Editing an antibody Fv against a Photobacterium transposase DDE domain-containing protein

The target is a transposase DDE domain-containing protein from Photobacterium, possibly a single domain of it: MKQAASCYQAFFSAEDRFLNPHIVPGFEPDVIVDFIQSGLTLAGCYQSGTQMPNPLLQELFLRRVFFNLLQAINHRGHSRIFRRVCWDYLHCPLLALKKFYGNSEDGRRRFQRLQREIRQVQHSSGF

Starting Fv, with each chain numbered sequentially: VH: QVQLVQSGAEVKKPGSSVKVSCKASGYSFDLLVIHWVRQAPGQGLEWMGWIAPGLDKTQYNEKFKGRVTITADKSTSTAYMELSSLRSEDTAVYYCARKFNSTEYWGQGTTVTVSS VL: DIQMTQSPSSLSASVGDRVTITCKASQNIRKQVAWYQQKPGKAPKSLISSASLLNSGVPSRFSGSGSGTDFTLTISSLQPEDFATYFCQQDYSRPYTFGQGTKVEIK

Folding the sequences together gives this model.
């Protein structure tokens, strides 16, 4: 119970830093890594076999990390190196989502949709 | 569960080099940003640099550039800091750390003594 | 380089006292300040991040505040285990720099 509260605090703090790049001049990899790691940790609190399994919340936070990275990659207001580092780390939430969706027909379809999102962003961003 | 375990204390002569290891466990090494920080006896903390193994990138404090090399071995989940051309003022405890808004892990420290 | 200036450099206090330590940055660093506690022979322990976020496992008697250039660490009721040296650190711009430390001693 206190563990979940601290995971939320860590995630929202890291997300705020990640979404406000004008507050952190230049590039600091900790901003991106803290966001990804705290989000994956929070999602992990809801994984099956834990004290509070909840697949809807697990998916919610995994997708929130993934799409926030995608949005940052495609945002021309960010520096090129910030966007490139987000691109280089995109595999972290992507692999977690692949594991989460599994091999069911619906799971494969949801994962393929994520892959289409990546290709669209790759095309529009030039990565 | 996250641990950073450093190599043991070293005694070195001036002009030599030291290489301190920092083994990480408990989560993905690719997501880790390892900082190196030192503390001379009775003094404050001094940031030396960082490595992001997943990016294959490093950055150094300009004070140490040319003498410090930070590397990582993903297969062993281990980061290394090597300091060359040692001087007596390099006598310090050297820490590896993962710095993070609300969760932070430090190695136990490695004492490096530089004396004749 | 961003200079972090702590005050006081040391203080003496009794169990139960309210302790305030300040840290001034040489330029606007928004809220990018962390506070650390260090006991002799031990690695630093992070207490506060982003100026005011209490780290996991840190007692609620610790709090942080500030934005821009002026930052404060407060211990509302000093406990025997709180006698230590405290450091602020900016993570706004490289090189990341620490304040010189504030030693909190028993009176």
């Amino acid at each position: 119970m206190k563990q979940a509260a601290s995971c939320y605090q860590a995630f929202f703090s890291a997300e705020d830093r990640f979404l406000n790049p004008h507050i952190v001049p230049g590039f600091e990899p900790d901003v991106i890594v803290d966001f990804i790691q705290s989000g994956l940790t929070l999602a992990g609190c809801y994984q099956s076999g834990t004290q509070m399994p909840n697949p809807l919340l697990q998916e919610l936070f995994l997708r929130r990390v993934f799409f926030n990275l995608l949005q940052a990659i495609n945002h021309r207001g960010h520096s090129r190196i910030f966007r490139r580092v987000c691109w280089d780390y995109l595999h972290c939430p992507l692999l977690a989502l692949k594991k989460f969706y599994g091999n069911s027909e619906d799971g494969r379809r949801r994962f393929q949709r994520l892959q289409r999102e990546i290709r669209q962003v790759q095309h529009s961003s030039g990565f | 569960q996250v641990q950073l375990v450093q190599s043991g204390a070293e005694v070195k002569k001036p002009g030599s080099s030291v290489k301190v290891s920092c083994k990480a466990s408990g989560y993905s090494f690719d997501l880790l940003v390892i900082h190196w920080v030192r503390q001379a006896p009775g003094q404050g903390l001094e940031w030396m640099g960082w490595i992001a193994p997943g990016l294959d990138k490093t950055q150094y404090n300009e004070k140490f550039k040319g003498r410090v090399t930070i590397t990582a071995d993903k297969s062993t989940s281990t980061a290394y800091m090597e300091l060359s051309s040692l001087r007596s003022e390099d006598t310090a405890v050297y820490y590896c750390a993962r710095k993070f808004n609300s969760t932070e892990y430090w190695g136990q420290g490695t004492t490096v003594t530089v004396s004749s | 380089d961003i200079q972090m200036t702590q005050s006081p450099s040391s203080l003496s206090a009794s169990v139960g006292d309210r302790v305030t330590i300040t840290c001034k940055a040489s330029q606007n660093i928004r809220k990018q300040v962390a506070w650390y506690q260090q006991k002799p022979g031990k690695a630093p322990k992070s207490l506060i991040s982003s100026a005011s976020l209490l780290n996991s496992g840190v007692p609620s008697r610790f709090s942080g505040s500030g934005s821009g250039t002026d930052f404060t660490l407060t211990i509302s009721s000093l406990q025997p285990e709180d006698f230590a040296t405290y450091f602020c650190q900016q993570d706004y711009s490289r090189p990341y720099t620490f304040g010189q430390g504030t030693k909190v001693e028993i009176k």

All structures and outcomes here are a structural model's predictions, plausible but not confirmed by measurement.

Step 1. What does heavy G54K/light S93G do to the starting design? Result: The pair is predicted to be advantageous and becomes the parent, the design on which further edits are made. Heavy Gly54 in CDR-H2 has no lasting target contact, whereas Lys54 lies against target Tyr89 and His91, plausibly because its long aliphatic stem suits their rings. In CDR-L3, light position 93 gives up a faint contact with target Glu28. Elsewhere, light Arg30 gains a salt bridge to target Asp16, and light Tyr96 moves its hydrogen bond from target Glu28 to Asp30. Neither edit can be credited alone.

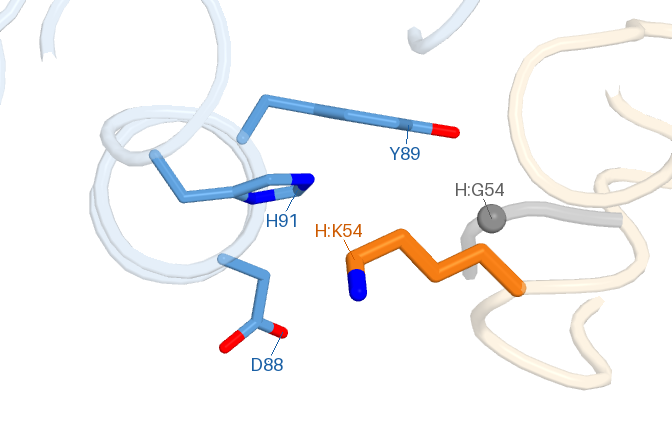
Heavy G54K beside target Asp88, Tyr89 and His91, with the old side chain gray, the new one orange and target residues blue. Dashes in these pictures mark polar contacts in a single prediction; the discussion ignores those that don't recur across predictions.

Step 2. How does light S50D/L53F compare with the parent? Result: It is predicted to be severely damaging, and the parent stays. In the parent's CDR-L2, light Ser50 hydrogen-bonds to target Ser13 and light Leu53 rests on target Gln9. The variant cannot be placed reliably, so its contacts are unknown. A charge and a larger ring may fit poorly so close to this target helix.

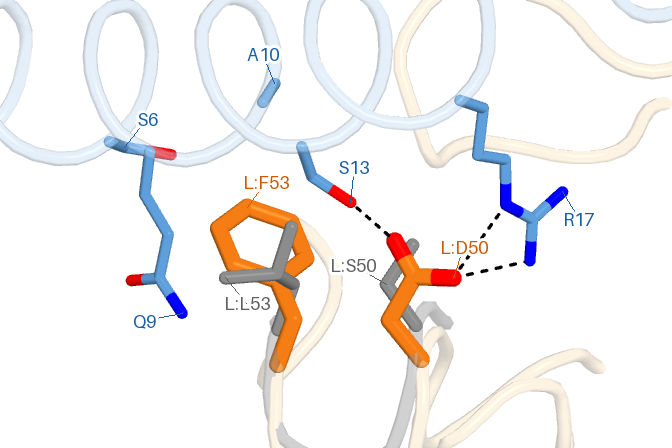
Light S50D/L53F with target Ser6, Gln9, Ala10, Ser13 and Arg17.

Step 3. What follows from heavy S102G, in CDR-H3? Result: This single edit is predicted to be strongly advantageous and is carried forward. Heavy Ser102 has no persistent target contact, and Gly102 only grazes target Ala10. The larger changes lie elsewhere: heavy Asn101 gains a backbone hydrogen bond with target Gln37, heavy Tyr27 meets the same glutamine, and heavy Leu31 reaches target Ile36. Heavy Lys54 loses target His91, and light Arg30 loses its salt bridge. Glycine's small size and backbone freedom may let the loop settle against the target helices.

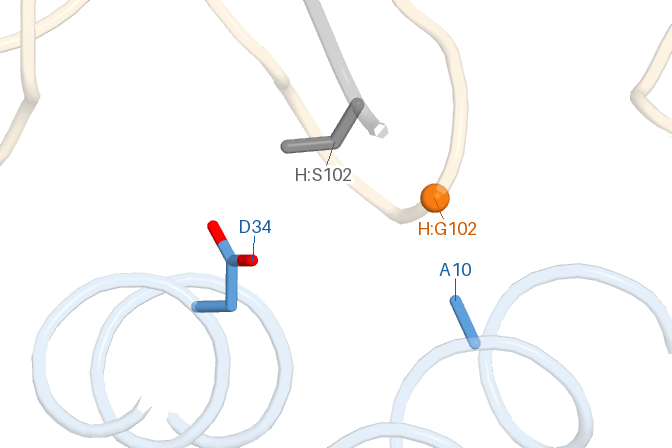
Heavy S102G near target Ala10 and Asp34.

Step 4. How does the design respond to heavy Y27N/L55V? Result: These edits are predicted to be highly damaging and are dropped. In CDR-H1, heavy Asn27 loses the contact that Tyr27 makes with target Gln37. In CDR-H2, heavy Val55 meets the same target residues as Leu55: Phe27, Val85, Asp88 and Tyr89. The missing ring or a looser fit by the shorter valine could be responsible.

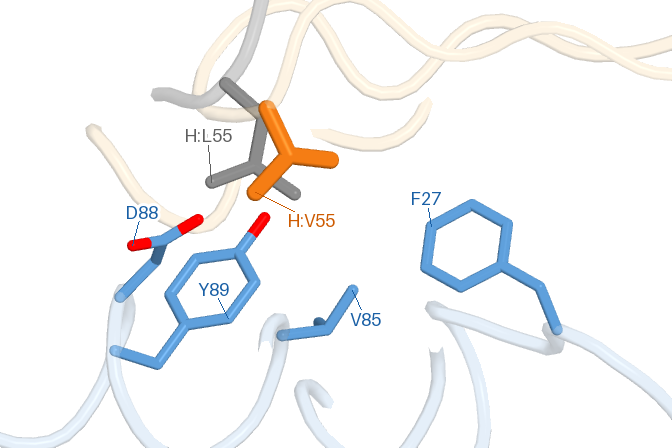
Heavy L55V among target Phe27, Val85, Asp88 and Tyr89.

Step 5. What is the effect of heavy L31P/V33Y with light Q32L? Result: The combination is predicted to be severely damaging, leaving the parent in place. In the parent, heavy Leu31 sits against target Ile36, Tyr89 and Cys92, heavy Val33 covers target Pro29, Asp30 and Val33, and light Gln32 brushes target Arg17. No dependable arrangement emerges for the variant. Proline may distort CDR-H1, or tyrosine may overfill the valine's space.

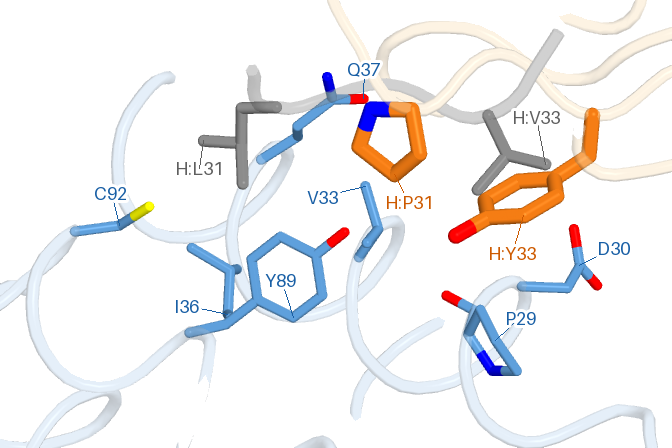
Heavy L31P/V33Y with target Pro29, Asp30, Val33, Ile36, Tyr89 and Cys92.

Step 6. Where does heavy W50I leave the design? Result: It is predicted to be tolerated, with essentially no change, and the parent keeps its tryptophan. Heavy Trp50 in CDR-H2 contacts target Pro29 and Asp30, while Ile50 contacts target Phe27 and Asp30. Heavy Asp30 and Lys54 pick up target His91, but heavy Tyr27 and Asn101 lose contacts with target Gln37. Gains and losses appear to balance, so the large ring seems dispensable.

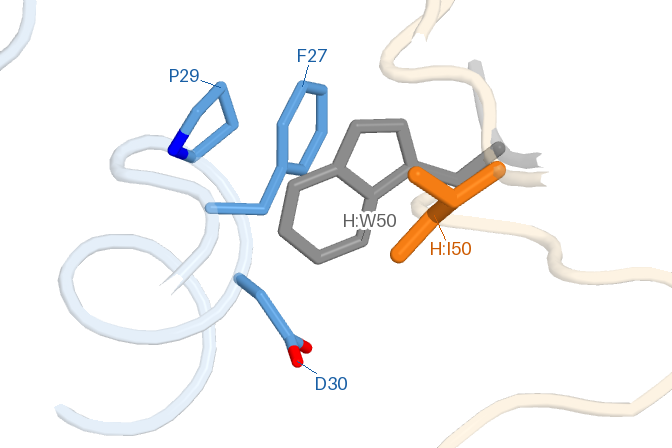
Heavy W50I beside target Phe27, Pro29 and Asp30.

Step 7. What happens with heavy N101Y/G102F plus light L53Y? Result: This set is predicted to be very damaging and is discarded. The parent's heavy Asn101 has a backbone hydrogen bond with target Gln37 and leans on target Thr41. Heavy Gly102 skims target Ala10, and light Leu53 skims target Gln9 and Ser13. The variant's position on the target is uncertain. Crowding by the new aromatic rings is a reasonable inference, consistent with the benefit of shrinking heavy position 102 in step 3.

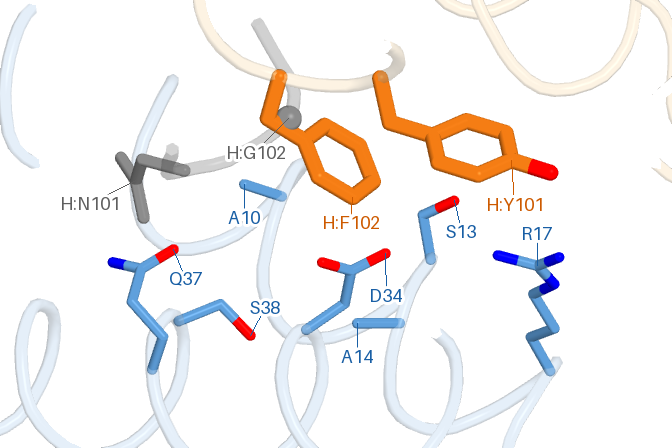
Heavy N101Y/G102F laid onto the parent's pose, with target Ala10, Ser13, Ala14, Arg17, Asp34, Gln37 and Ser38.

Step 8. How does heavy K54Y/light Q32M fare? Result: The pair is predicted to be strongly damaging, so the parent stands. Heavy Tyr54 rests on target Tyr89, as Lys54 does. Light Met32 in CDR-L1 keeps the glutamine's marginal contact with target Arg17 and adds another with target His22. Elsewhere, heavy Tyr27, Ala52 and Lys57 lose target Gln37, Pro29 and Phe27, respectively, although other contacts form. The edited residues' own contacts do not explain so large a decline.

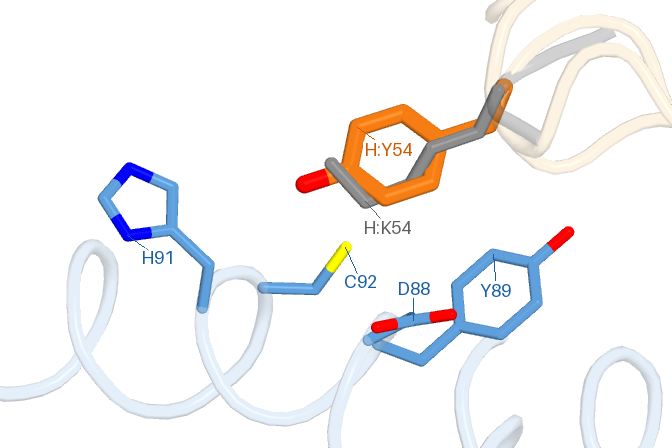
Heavy K54Y near target Asp88, Tyr89, His91 and Cys92.

Step 9. What comes of heavy L55I/N101L with light Y92M? Result: All together they are predicted to be highly damaging, and none is kept. Heavy Ile55 retains target Val85, Asp88 and Tyr89 but loses Phe27. Heavy Leu101 lies against target Ala14 and Asp34, giving up Thr41 and the backbone hydrogen bond with Gln37. Light Met92 trades the tyrosine's packing against target Val24 for a glancing contact with Glu28. Heavy Lys99 also loses its salt bridge to target Asp34, so weaker polar anchoring of CDR-H3 may contribute.

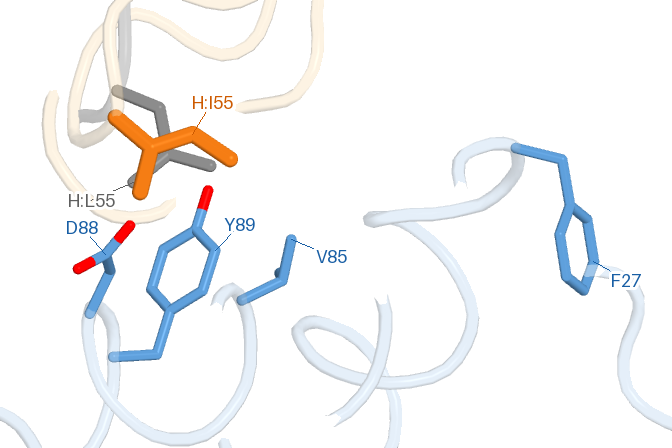
Heavy L55I with target Phe27, Val85, Asp88 and Tyr89.

Step 10. How do heavy D30A/T103V and light R94S affect the parent? Result: They are predicted to be severely damaging and are set aside. Heavy position 30 still just reaches target Tyr89, and heavy position 103 remains without a stable contact. Light Ser94 meets target Phe27, shedding both the arginine's salt bridges to target Glu28 and Asp30 and its closeness to the like-charged target Arg17. Heavy Leu31 loses target Ile36, and heavy Lys99 loses its bridge to target Asp34. Serine may offer too little in return, but the heavy edits could also be at fault.

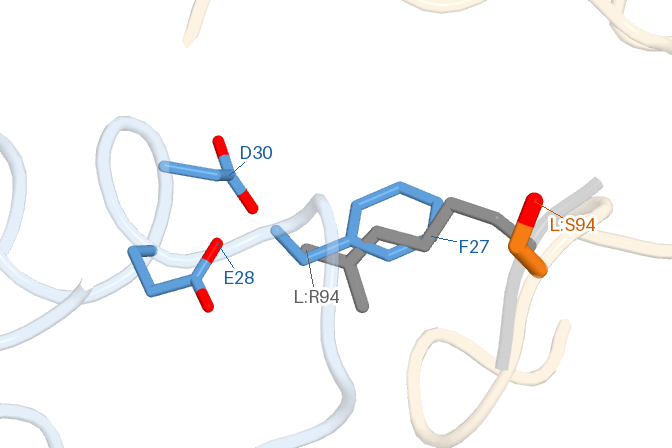
Light R94S beside target Phe27, Glu28 and Asp30.

Step 11. What does heavy L31Y/T58S with light R30Y bring? Result: The trio is predicted to be very damaging, and the parent is retained. Heavy Tyr31 keeps target Cys92 but exchanges Ile36 and Tyr89 for Gln37 and Leu40. Heavy Ser58 loses a slight contact with target Phe27. Light Tyr30 settles on target His22, where the arginine only grazes Asn20 and His22. One possible cause is that tyrosine cannot occupy the leucine's niche between the target helices.

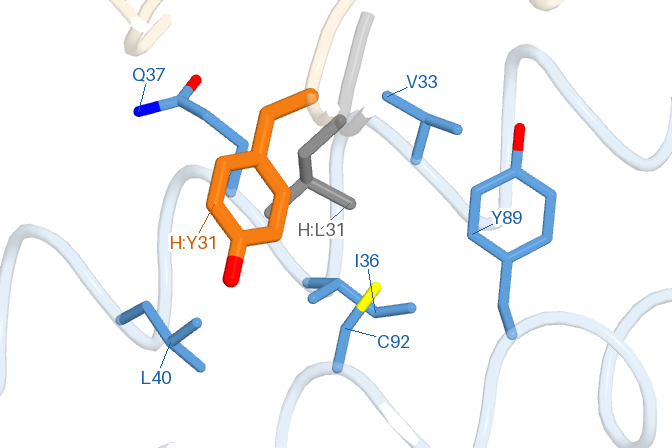
Heavy L31Y among target Val33, Ile36, Gln37, Leu40, Tyr89 and Cys92.

Step 12. What is the outcome of heavy L32S, in CDR-H1? Result: The edit is predicted to be damaging and is not adopted. Both side chains sit at the edge of contact with target Val33, and serine also brushes target Tyr89. Heavy His35 gains a hydrogen bond to target Asp30, but heavy Tyr27 loses target Gln37 and heavy Leu31 loses target Cys92. In this parent, leucine may help position its loop neighbors.

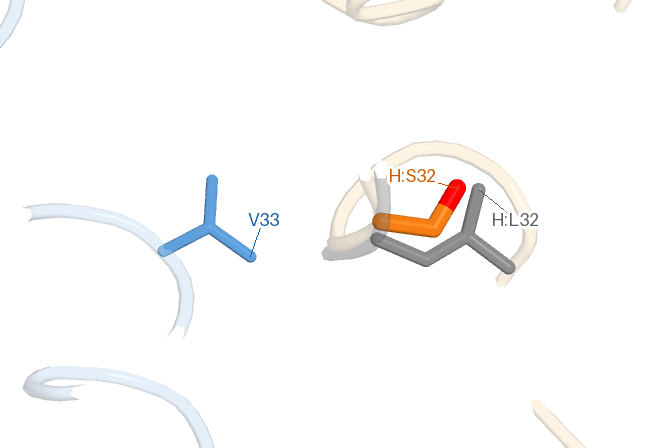
Heavy L32S next to target Val33.

Step 13. How does heavy L31P/W50Y/L55M turn out? Result: It is predicted to be severely damaging, and the parent continues. In the parent, heavy Leu31 and Leu55 both contact target Tyr89 and nearby residues, while heavy Trp50 covers target Pro29 and Asp30. The variant yields no trustworthy complex for comparison. Heavy Pro31 also appears in step 5, which casts suspicion on it without isolating it.

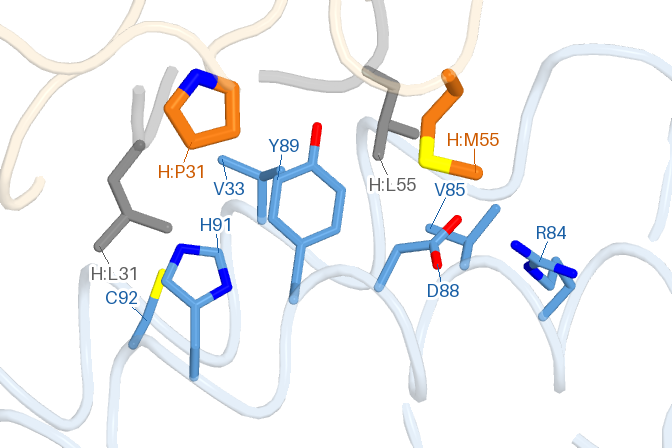
Heavy L31P/L55M with target Val33, Val85, Asp88, Tyr89 and Cys92.

Step 14. What happens with heavy L32S/W50I plus light R94V? Result: The combination is predicted to be advantageous and becomes the parent. Heavy Ser32, like the leucine, just reaches target Val33, and heavy Ile50 again swaps target Pro29 for Phe27. Light Val94 lies against target Gly26 and Phe27, giving up the arginine's salt bridges and its likely repulsion from target Arg17. Heavy Ala52 also meets target Phe27, and heavy Asn101 adds a hydrogen bond to target Gln37. Since heavy L32S alone is damaging and W50I alone is neutral, the gain seems to need either the valine or cooperation among the edits, perhaps through a nonpolar cluster around target Phe27.

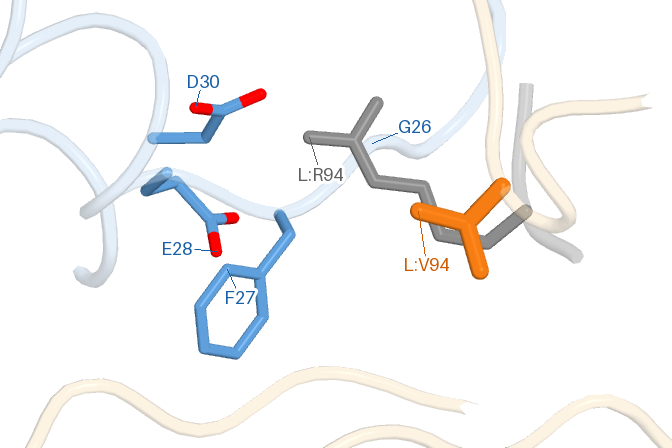
Light R94V with target Gly26, Phe27, Glu28 and Asp30.

Step 15. What does heavy V33N/N101W do? Result: These edits are predicted to be strongly damaging and are rejected. Heavy Asn33 replaces the valine's packing against target Pro29 and Asp30 with a hydrogen bond to the Pro29 backbone. Heavy Trp101 lies on target Gln37 and Ser38, without the asparagine's hydrogen bonds to Gln37 or its contacts with Ala10 and Thr41. The salt bridge from heavy Lys99 to target Asp34 also disappears. A polar group at a packing site and a bulky ring at a hydrogen-bonding site may both be mismatches.

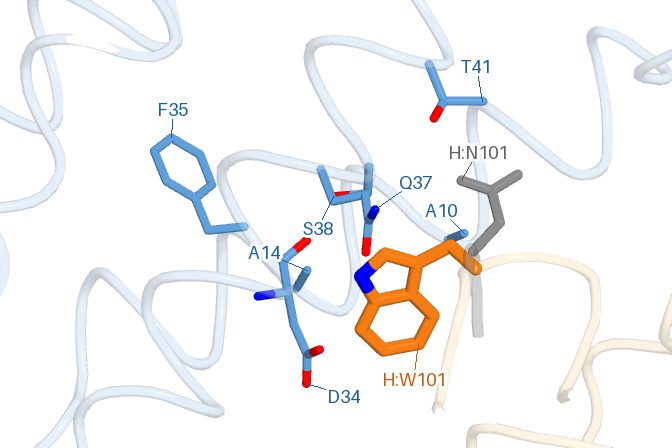
Heavy N101W near target Ala10, Asp34, Gln37, Ser38 and Thr41.

The best design comes from step 14 and carries heavy L32S/W50I/G54K/S102G and light S93G/R94V, a set predicted to be strongly advantageous over the start, with a confidently modelled interface.

Final sequence: VH: QVQLVQSGAEVKKPGSSVKVSCKASGYSFDLSVIHWVRQAPGQGLEWMGIIAPKLDKTQYNEKFKGRVTITADKSTSTAYMELSSLRSEDTAVYYCARKFNGTEYWGQGTTVTVSS VL: DIQMTQSPSSLSASVGDRVTITCKASQNIRKQVAWYQQKPGKAPKSLISSASLLNSGVPSRFSGSGSGTDFTLTISSLQPEDFATYFCQQDYGVPYTFGQGTKVEIK

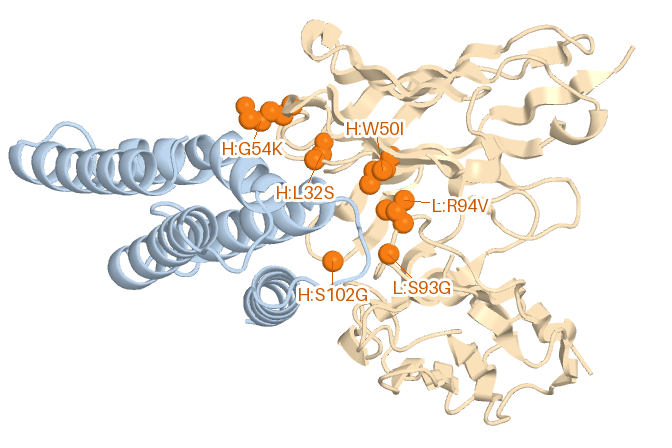
The whole final complex, with the target pale blue, the binder pale orange and side chains that differ from the start as orange spheres.

The predictions favor aliphatic packing against the target's nonpolar patches. Heavy Leu31 sits by target Val33, Ile36 and Cys92, heavy Lys54 and Leu55 flank target Tyr89, and heavy Val33 covers target Pro29. Heavy Ile50, heavy Ala52 and light Val94 gather around target Phe27, an arrangement favored in combination.

They also favor glycine at heavy 102, beside a compact, hydrogen-bonding Asn101 that holds target Gln37 along with the rings of heavy Tyr27 and Phe100. Polar partners complete the modelled interface: heavy Lys99 for target Asp34, and light Arg30, Ser50, Asp91 and Tyr96 for target Asp16, Ser13, Arg17 and Asp30, respectively.

The predictions disfavor sets that put new aromatic rings at heavy 31, 33, 54, 101 or 102 or at light 53, proline at heavy 31, or replacements for heavy Leu55. These warnings come from combined edits, so they apply more firmly to the sets than to any single residue.